Side-chain replacements in a minibinder against a Nudix hydrolase domain-containing protein

The target, a Nudix hydrolase domain-containing protein from Alphaproteobacteria (possibly just one domain of it): MAKDKDRLRPEPDREPKTQYAALPWRRTGEAVEVMLITSRETRRWVIPKGWPIKKLKPDASAAQEAFEEAGVTGRTRGKAIGLYHYDKRLRSGRTQHVRVFVYGLEVAEVRDEWPEMAERERRWTSPAEAAELVDEKELKKLLAAFQP

The starting minibinder, 64 residues long: MLSLEEQIRRAVSAAYAMIYRRRDELGEPFPGPLTPEQRELLAALRAGDFAEAAERVERVFAEQ

Computed backbone of the complex, before any changes:
């Protein structure tokens, strides 16, 4: 159904809509690595994220997105490690301003098969390199400062 | 000109997506164990046995 918003008037909300993200991490010897995935359409490096899942606490919602998008499971903590903002282009052409709360996820398992495996690449990398690869300035800072 | 490996990868991904959509609808624990029928479907897909997989799709996703 065509919507009024298709009239070429993007209207970002004054209050951002909320998403939850997981920052998957692991220790490899003395080093800490984080996992990035590619976005579906633009193939940019991002972390797993999505809209709140009903009946789940924020960190559990983030953990479910990490499994679906990146094929990882593990342990989250209930407190976010930071947040960032980005603008999401909707199907209507409108732009939605989104605030993303980020939860660390200590990875216990990396599965070889997962729901979005045909649509996503995933990569373990250092926090510093991850900061170089992502686009959002706030996310760059969060990644560069990340310590588990 | 999709390779068999890529066809299998896409089919397995789709099956997982359908399985987890159903689990979300039912409110089941995440990620939780797969049922025997779900495991057999995935095994058929991994083997590239798409005829067997097609038969199992009906059983896995049929309503009770």
């Amino acid at each position: 159904m065509a919507k009024d918003k298709d009239r070429l008037r993007p209207e970002p909300d004054r209050e951002p809509k909320t998403q939850y993200a997981a920052l998957p991490w692991r220790r490899t010897g003395e080093a800490v690595e984080v996992m990035l995935i590619t976005s579906r359409e633009t193939r940019r490096w991002v972390i797993p994220k999505g809209w709140p899942i009903k009946k789940l606490k924020p960190d559990a919602s983030a953990a479910q997105e990490a499994f679906e998008e990146a094929g990882v499971t593990g342990r989250t903590r209930g407190k976010a490690i930071g947040l960032y903002h980005y603008d999401k282009r909707l199907r209507s052409g409108r732009t939605q301003h989104v605030r993303v709360f980020v939860y660390g996820l200590e990875v216990a398992e990396v599965r070889d098969e997962w729901p979005e495996m045909a649509e996503r690449e995933r990569r373990w990398t250092s926090p510093a390199e991850a900061a170089e690869l992502v686009d959002e300035k706030e996310l760059k800072k969060l990644l560069a400062a990340f310590q588990p | 000109m999709l390779s068999l490996e890529e066809q299998i990868r896409r089919a397995v991904s789709a099956a997982y997506a359908m399985i987890y959509r159903r689990r979300d609808e039912l409110g089941e624990p995440f990620p939780g164990p797969l049922t025997p029928e779900q495991r057999e479907l995935l095994a058929a897909l991994r083997a590239g046995d798409f005829a067997e997989a097609a038969e199992r799709v009906e059983r896995v996703f049929a309503e009770q």

The site has two main parts: a target loop running through Glu113, Trp114, Pro115 and Met117, and a target helix bearing Ala63, Gln64, Phe67 and Glu68. The starting binder meets the loop with Arg9, Val12, Ser13 and Tyr16 from its first helix and Arg46 from its second. It meets the target helix with Tyr20 and Asp24, further along helix 1, and with its own loop residues Phe30 and Pro31. All structures and binding effects described here are computed, not measured.

1. Glutamate in place of Tyr16, on helix 1, ranks far worse than the starting design. The tyrosine lies against the target's Glu113, Trp114 and Pro115, whereas the variant cannot be placed reliably on the target. The replacement gives up a broad packing surface and puts a negative charge near Glu113, and either could contribute.

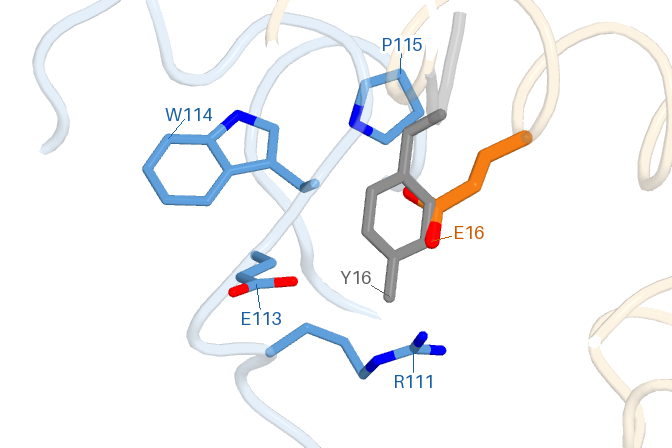
Glutamate in place of binder Tyr16, with the old side chain in gray, the new one in orange and target Arg111, Glu113, Trp114 and Pro115 in blue. Only one of the repeated predictions is pictured each time, with dashes for its possible hydrogen bonds; some don't hold up in repeat predictions, and the text doesn't count them.

2. Methionine in place of Ala17, the next residue along, comes out ahead in the prediction. Alanine only grazes the target's Pro115, while methionine packs against it, and binder Tyr16 gains a hydrogen bond to target Glu113. The longer nonpolar side chain probably covers proline surface that a methyl group cannot reach. This variant becomes the current lead.

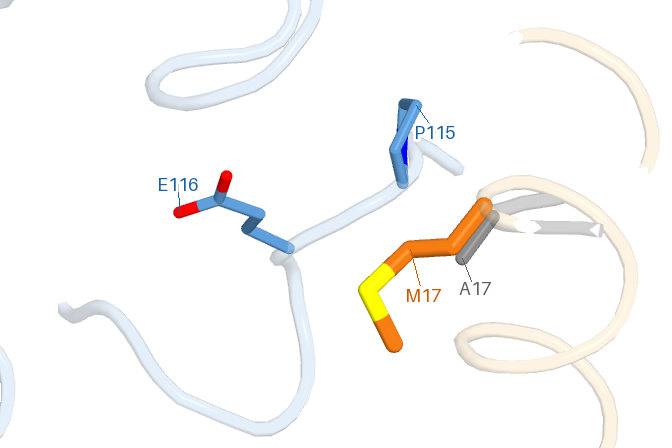
Methionine in place of binder Ala17, beside target Pro115 and Glu116.

3. With isoleucine in place of Phe30, in the binder's loop, the design is much less likely to bind, by the model. In the current lead the phenylalanine rests on target Gln64 and Phe67; with isoleucine, no convincing complex emerges. Being hydrophobic seems insufficient here, perhaps because a short, branched side chain cannot match the reach and flat face of a ring.

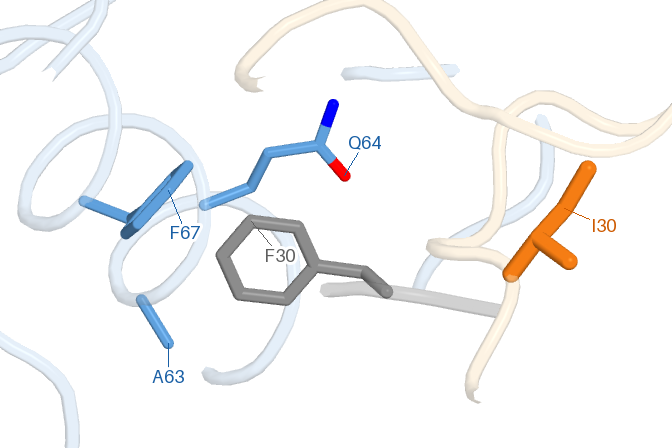
Isoleucine in place of binder Phe30, overlaid on the earlier pose near target Ala63, Gln64 and Phe67.

4. Aspartate in place of Pro31, in the same loop, is computed to be strongly unfavorable. The proline only brushes target Arg111 in the current lead, yet the variant has no dependable binding position. So slight a contact does not explain the result. Proline's restricted backbone may help to shape the loop that presents binder Phe30.

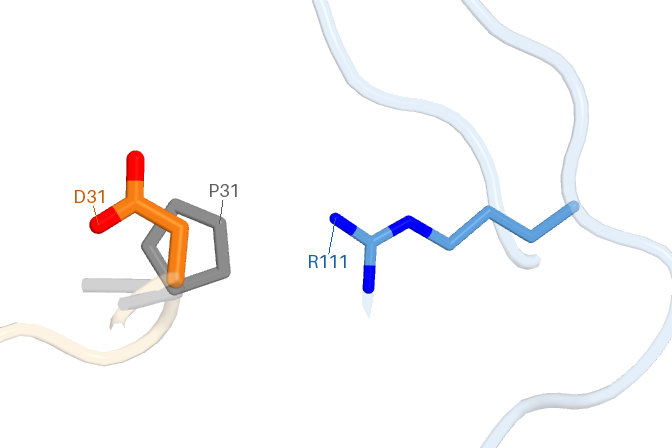
Aspartate in place of binder Pro31, superimposed on the earlier pose beside target Arg111.

5. Isoleucine in place of Tyr16 is predicted to be harmless, ranking about level with the current lead. Tyrosine hydrogen-bonds to target Glu113 and lies against it and Pro115. Isoleucine cannot make that bond, but it packs against both residues and Trp114. Taken with round 1, this suggests that nonpolar packing matters more here than the hydroxyl or the ring itself. The current lead keeps tyrosine.

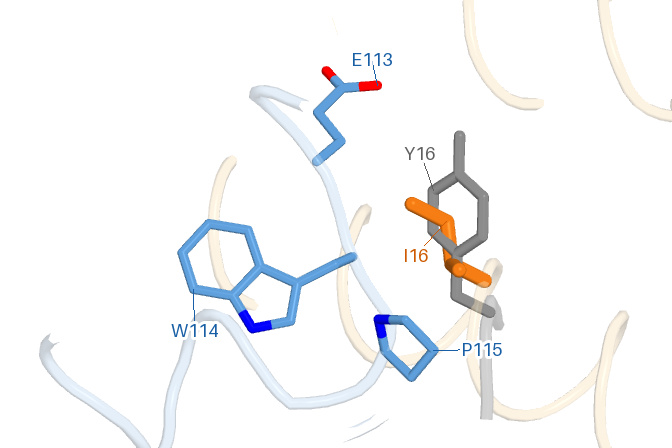
Isoleucine in place of binder Tyr16, with target Glu113, Trp114 and Pro115.

6. Glutamine in place of Arg46, on helix 2, falls far behind in the prediction. The arginine forms a salt bridge with target Glu113, and without it the model cannot settle on a bound arrangement. Glutamine is polar but shorter and uncharged, so the lost charge pairing is a likely cause.

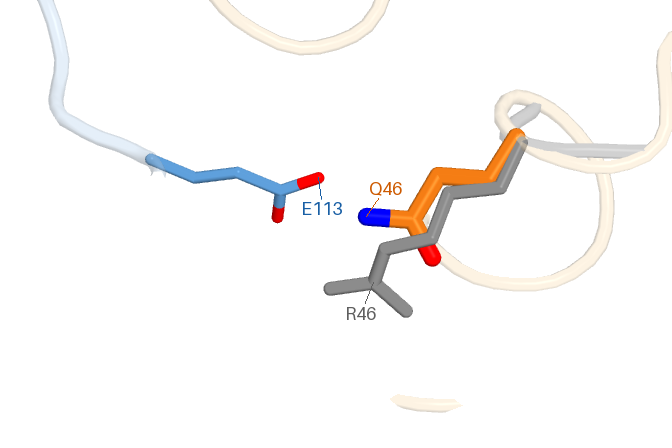
Glutamine in place of binder Arg46, laid over the earlier pose next to target Glu113.

7. Valine in place of Glu25, on helix 1, is predicted to be very harmful. The glutamate has no consistent contact with the target, but the variant's placement becomes uncertain, so the contacts offer no explanation. Valine's poor fit to helices could be disturbing the binder's own structure.

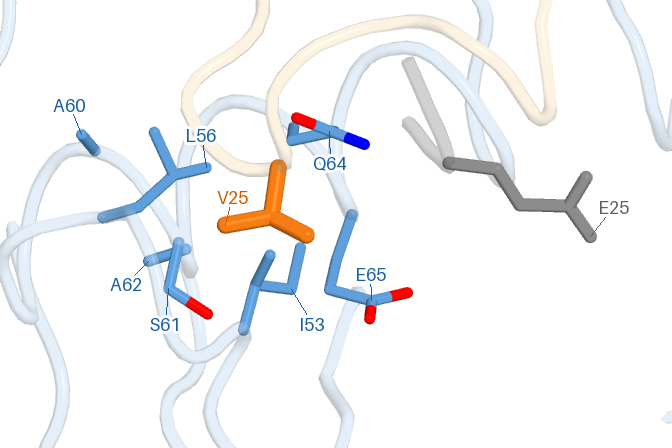
Valine in place of binder Glu25, overlaid on the earlier pose with target residues including Ile53, Leu56, Gln64 and Glu65.

8. Glycine in place of Arg9, earlier in helix 1, ranks far worse. The arginine lies along target Met117 and hydrogen-bonds to its backbone, while the glycine variant yields no trustworthy complex. Glycine removes the side chain altogether and also tends to loosen helices, and this round cannot separate the two effects.

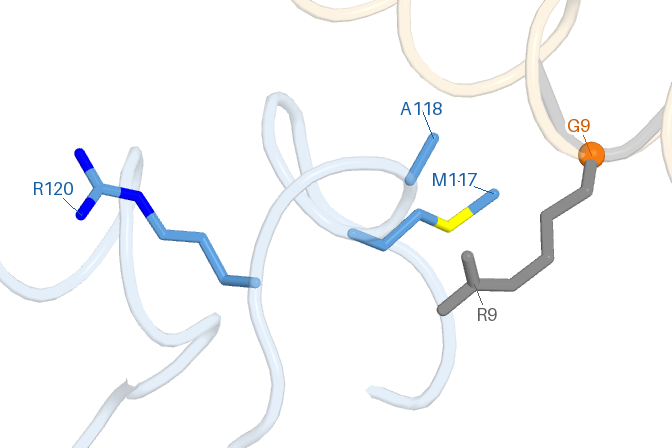
Glycine in place of binder Arg9, set on the earlier pose near target Met117, Ala118 and Arg120.

9. Alanine in place of Arg46 leaves the design much less likely to bind, by the model. The salt bridge to target Glu113 is again removed, and again no reliable placement is found. Alanine suits helices well, so this and round 6 both point toward a need for arginine's charge and reach.

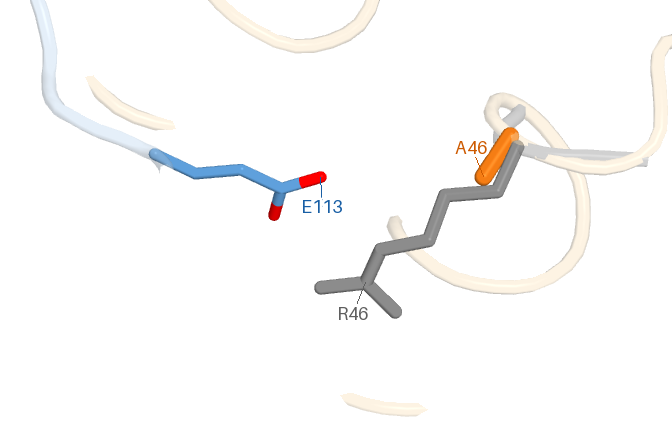
Alanine in place of binder Arg46, superimposed on the earlier pose with target Glu113.

10. Asparagine in place of Gln38, on helix 2, is computed to be highly unfavorable. The glutamine makes no lasting contact with the target, yet the variant has no well-defined bound position. The contacts do not account for this, though asparagine's weaker helix-forming tendency may play a part.

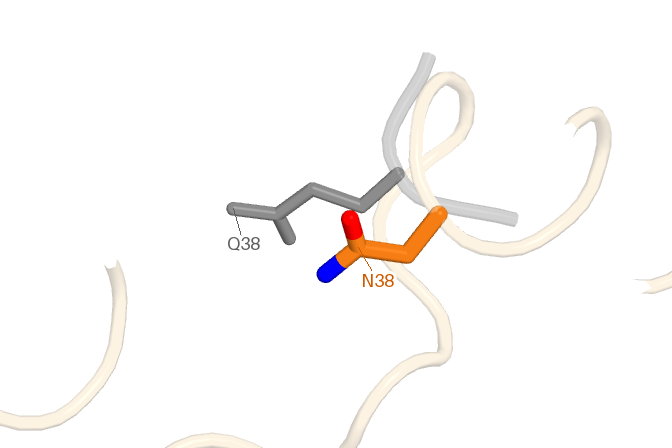
Asparagine in place of binder Gln38, overlaid on the earlier pose, with no target residue near enough to draw.

11. Arginine in place of Asp24, on helix 1, comes out far ahead in the prediction. The aspartate merely skims target Gln64 in the current lead. Arginine forms salt bridges with target Glu65 and Glu68 and packs against Ile53, while binder Pro31 regains contact with target Phe67. The likely benefit is that a negative charge beside an acidic patch gives way to a positive one, on a side chain long enough to pack as well. The current lead now carries Met17 and Arg24.

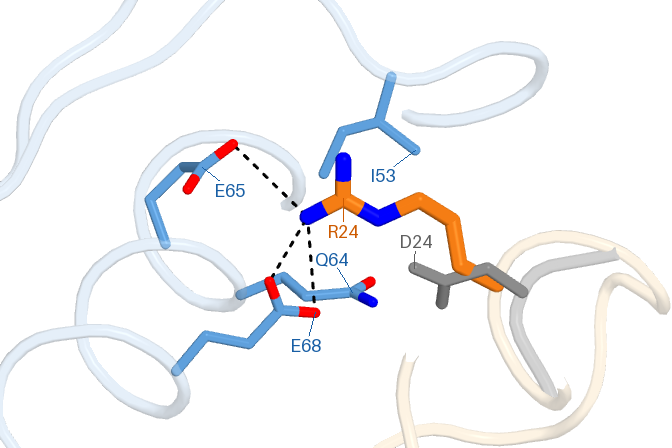
Arginine in place of binder Asp24, among target Ile53, Gln64, Glu65 and Glu68.

12. With tyrosine in place of Ser13, on helix 1, the design ranks far worse. Serine hydrogen-bonds to the backbone of target Pro115 and sits against Met117; the variant cannot be positioned with confidence. Tyrosine also has a hydroxyl, but its ring is probably too bulky for such a close approach to the target loop.

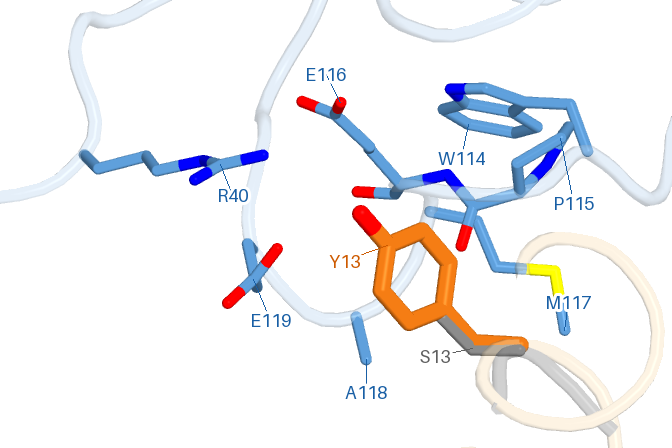
Tyrosine in place of binder Ser13, laid over the earlier pose with target Arg40 and Trp114 through Glu119.

13. Phenylalanine in place of Arg24 is predicted to be harmful. The ring keeps contact with target Ile53 and adds Leu56, but the salt bridges disappear. Elsewhere, binder Tyr20 gains a hydrogen bond to target Arg111, and binder Phe30 loses its packing on target Ala63. The new contacts apparently do not make up for the missing charge.

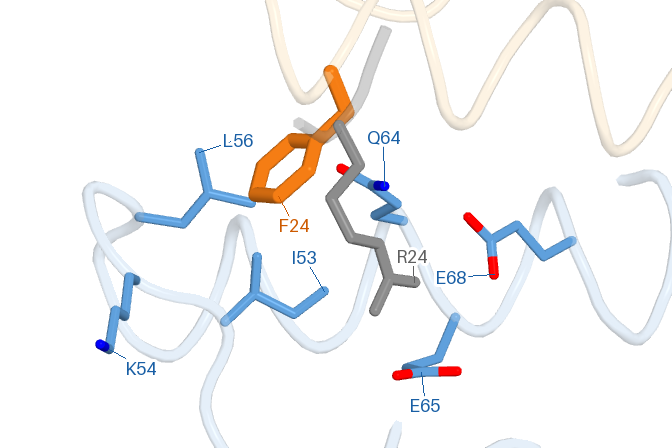
Phenylalanine in place of binder Arg24, with target residues including Ile53, Leu56, Glu65 and Glu68.

14. Arginine in place of Tyr20, on helix 1, comes out far behind in the prediction. Tyrosine rests on target Phe67, whereas arginine lies against Glu68 and forms a salt bridge with it. Binder Tyr16 also loses its hydrogen bond to target Glu113, and binder Phe30 its contact with target Ala63. A new salt bridge seems a poor trade when it costs ring-to-ring packing.

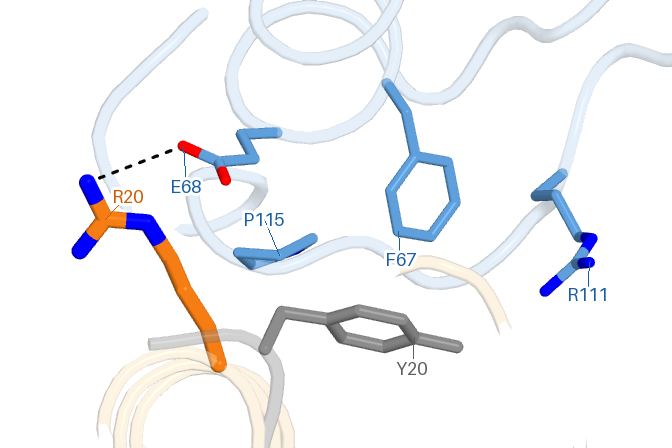
Arginine in place of binder Tyr20, near target Phe67, Glu68, Arg111 and Pro115.

15. Alanine in place of Arg24 is computed to be very unfavorable. The salt bridges to target Glu65 and Glu68 and the packing on Ile53 give way to glancing contact with target Lys54 and Gln64. The drop is larger than with phenylalanine, plausibly because alanine loses the packing along with the charge.

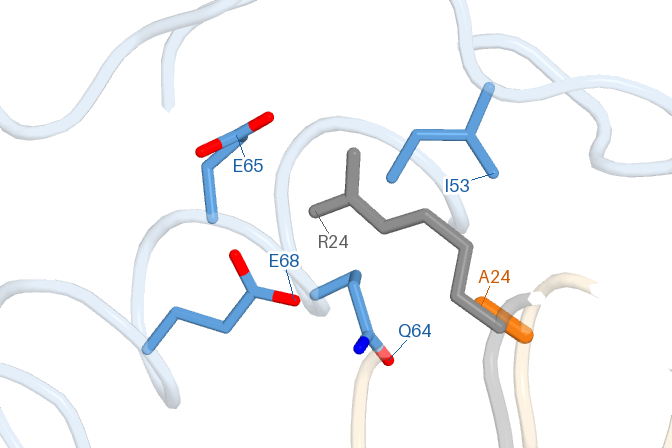
Alanine in place of binder Arg24, with target Ile53, Gln64, Glu65 and Glu68.

16. Phenylalanine in place of Tyr20 ranks about the same as the current lead. The ring still lies on target Phe67 and also meets Pro115. Set beside round 14, this suggests that the ring does the work and the hydroxyl is dispensable. Tyrosine stays.

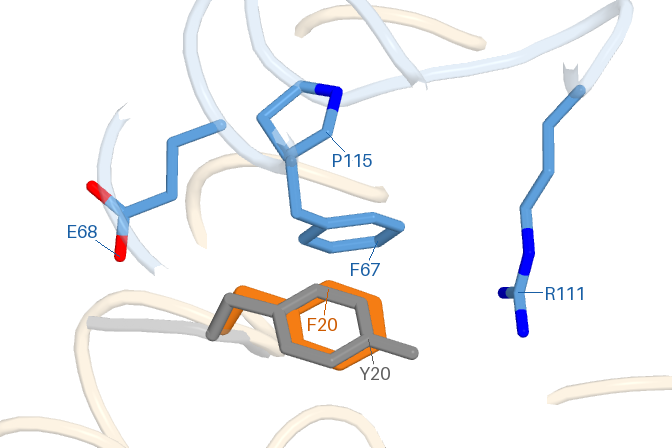
Phenylalanine in place of binder Tyr20, beside target Phe67, Glu68, Arg111 and Pro115.

17. Methionine in place of Arg24 makes the design less likely to bind, by the model. It preserves the packing on target Ile53 but forms no salt bridges, and binder Pro31 loses its contact with target Phe67. Like phenylalanine, it appears to supply only the nonpolar part of arginine's contribution.

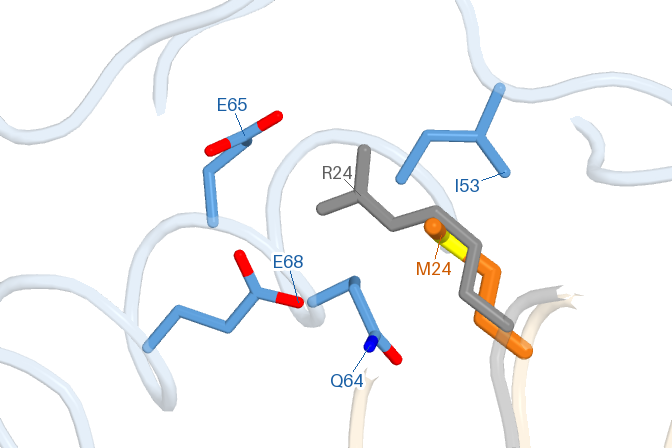
Methionine in place of binder Arg24, near target Ile53, Gln64, Glu65 and Glu68.

The best design overall has methionine in place of Ala17 and arginine in place of Asp24. It ranks far better than the start, and its interface is predicted with confidence.

Its sequence: MLSLEEQIRRAVSAAYMMIYRRRRELGEPFPGPLTPEQRELLAALRAGDFAEAAERVERVFAEQ

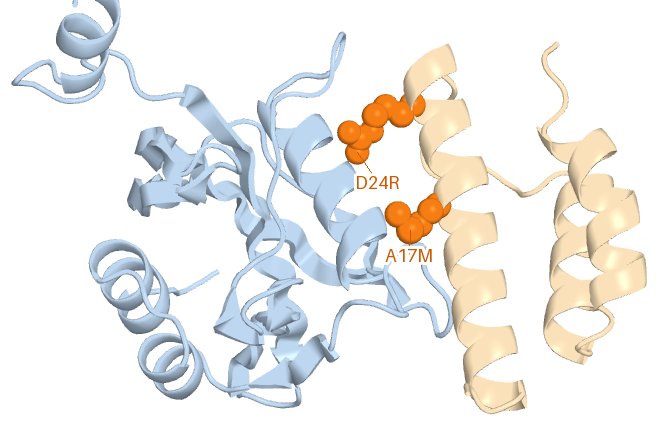
The whole final complex, with the target in pale blue, the binder in pale orange and the changed side chains, Met17 and Arg24, as orange spheres.

Against this target, the predictions favor a nonpolar center with arginines placed to reach the acidic residues around it. Binder position 24 does best with arginine, which pairs with target Glu65 and Glu68 while covering Ile53. Large nonpolar side chains rank lower there, and alanine and aspartate much lower. Binder Arg46 is favored opposite target Glu113, and binder Arg9 beside target Met117 and Ala118.

In the center, the model prefers tyrosine or isoleucine at binder position 16 and methionine at 17, both against target Pro115. It favors aromatic rings at binder positions 20 and 30, around target Phe67, and a small hydrogen-bonding serine at binder position 13. Binder Val12 also packs on the target loop, though no replacement tests it.

The predictions argue against a negative charge at binder position 16, bulk at 13, and giving up the ring at 20 or 30. They also favor keeping binder Glu25, Pro31 and Gln38, which may matter more for the binder's own shape than for direct contact.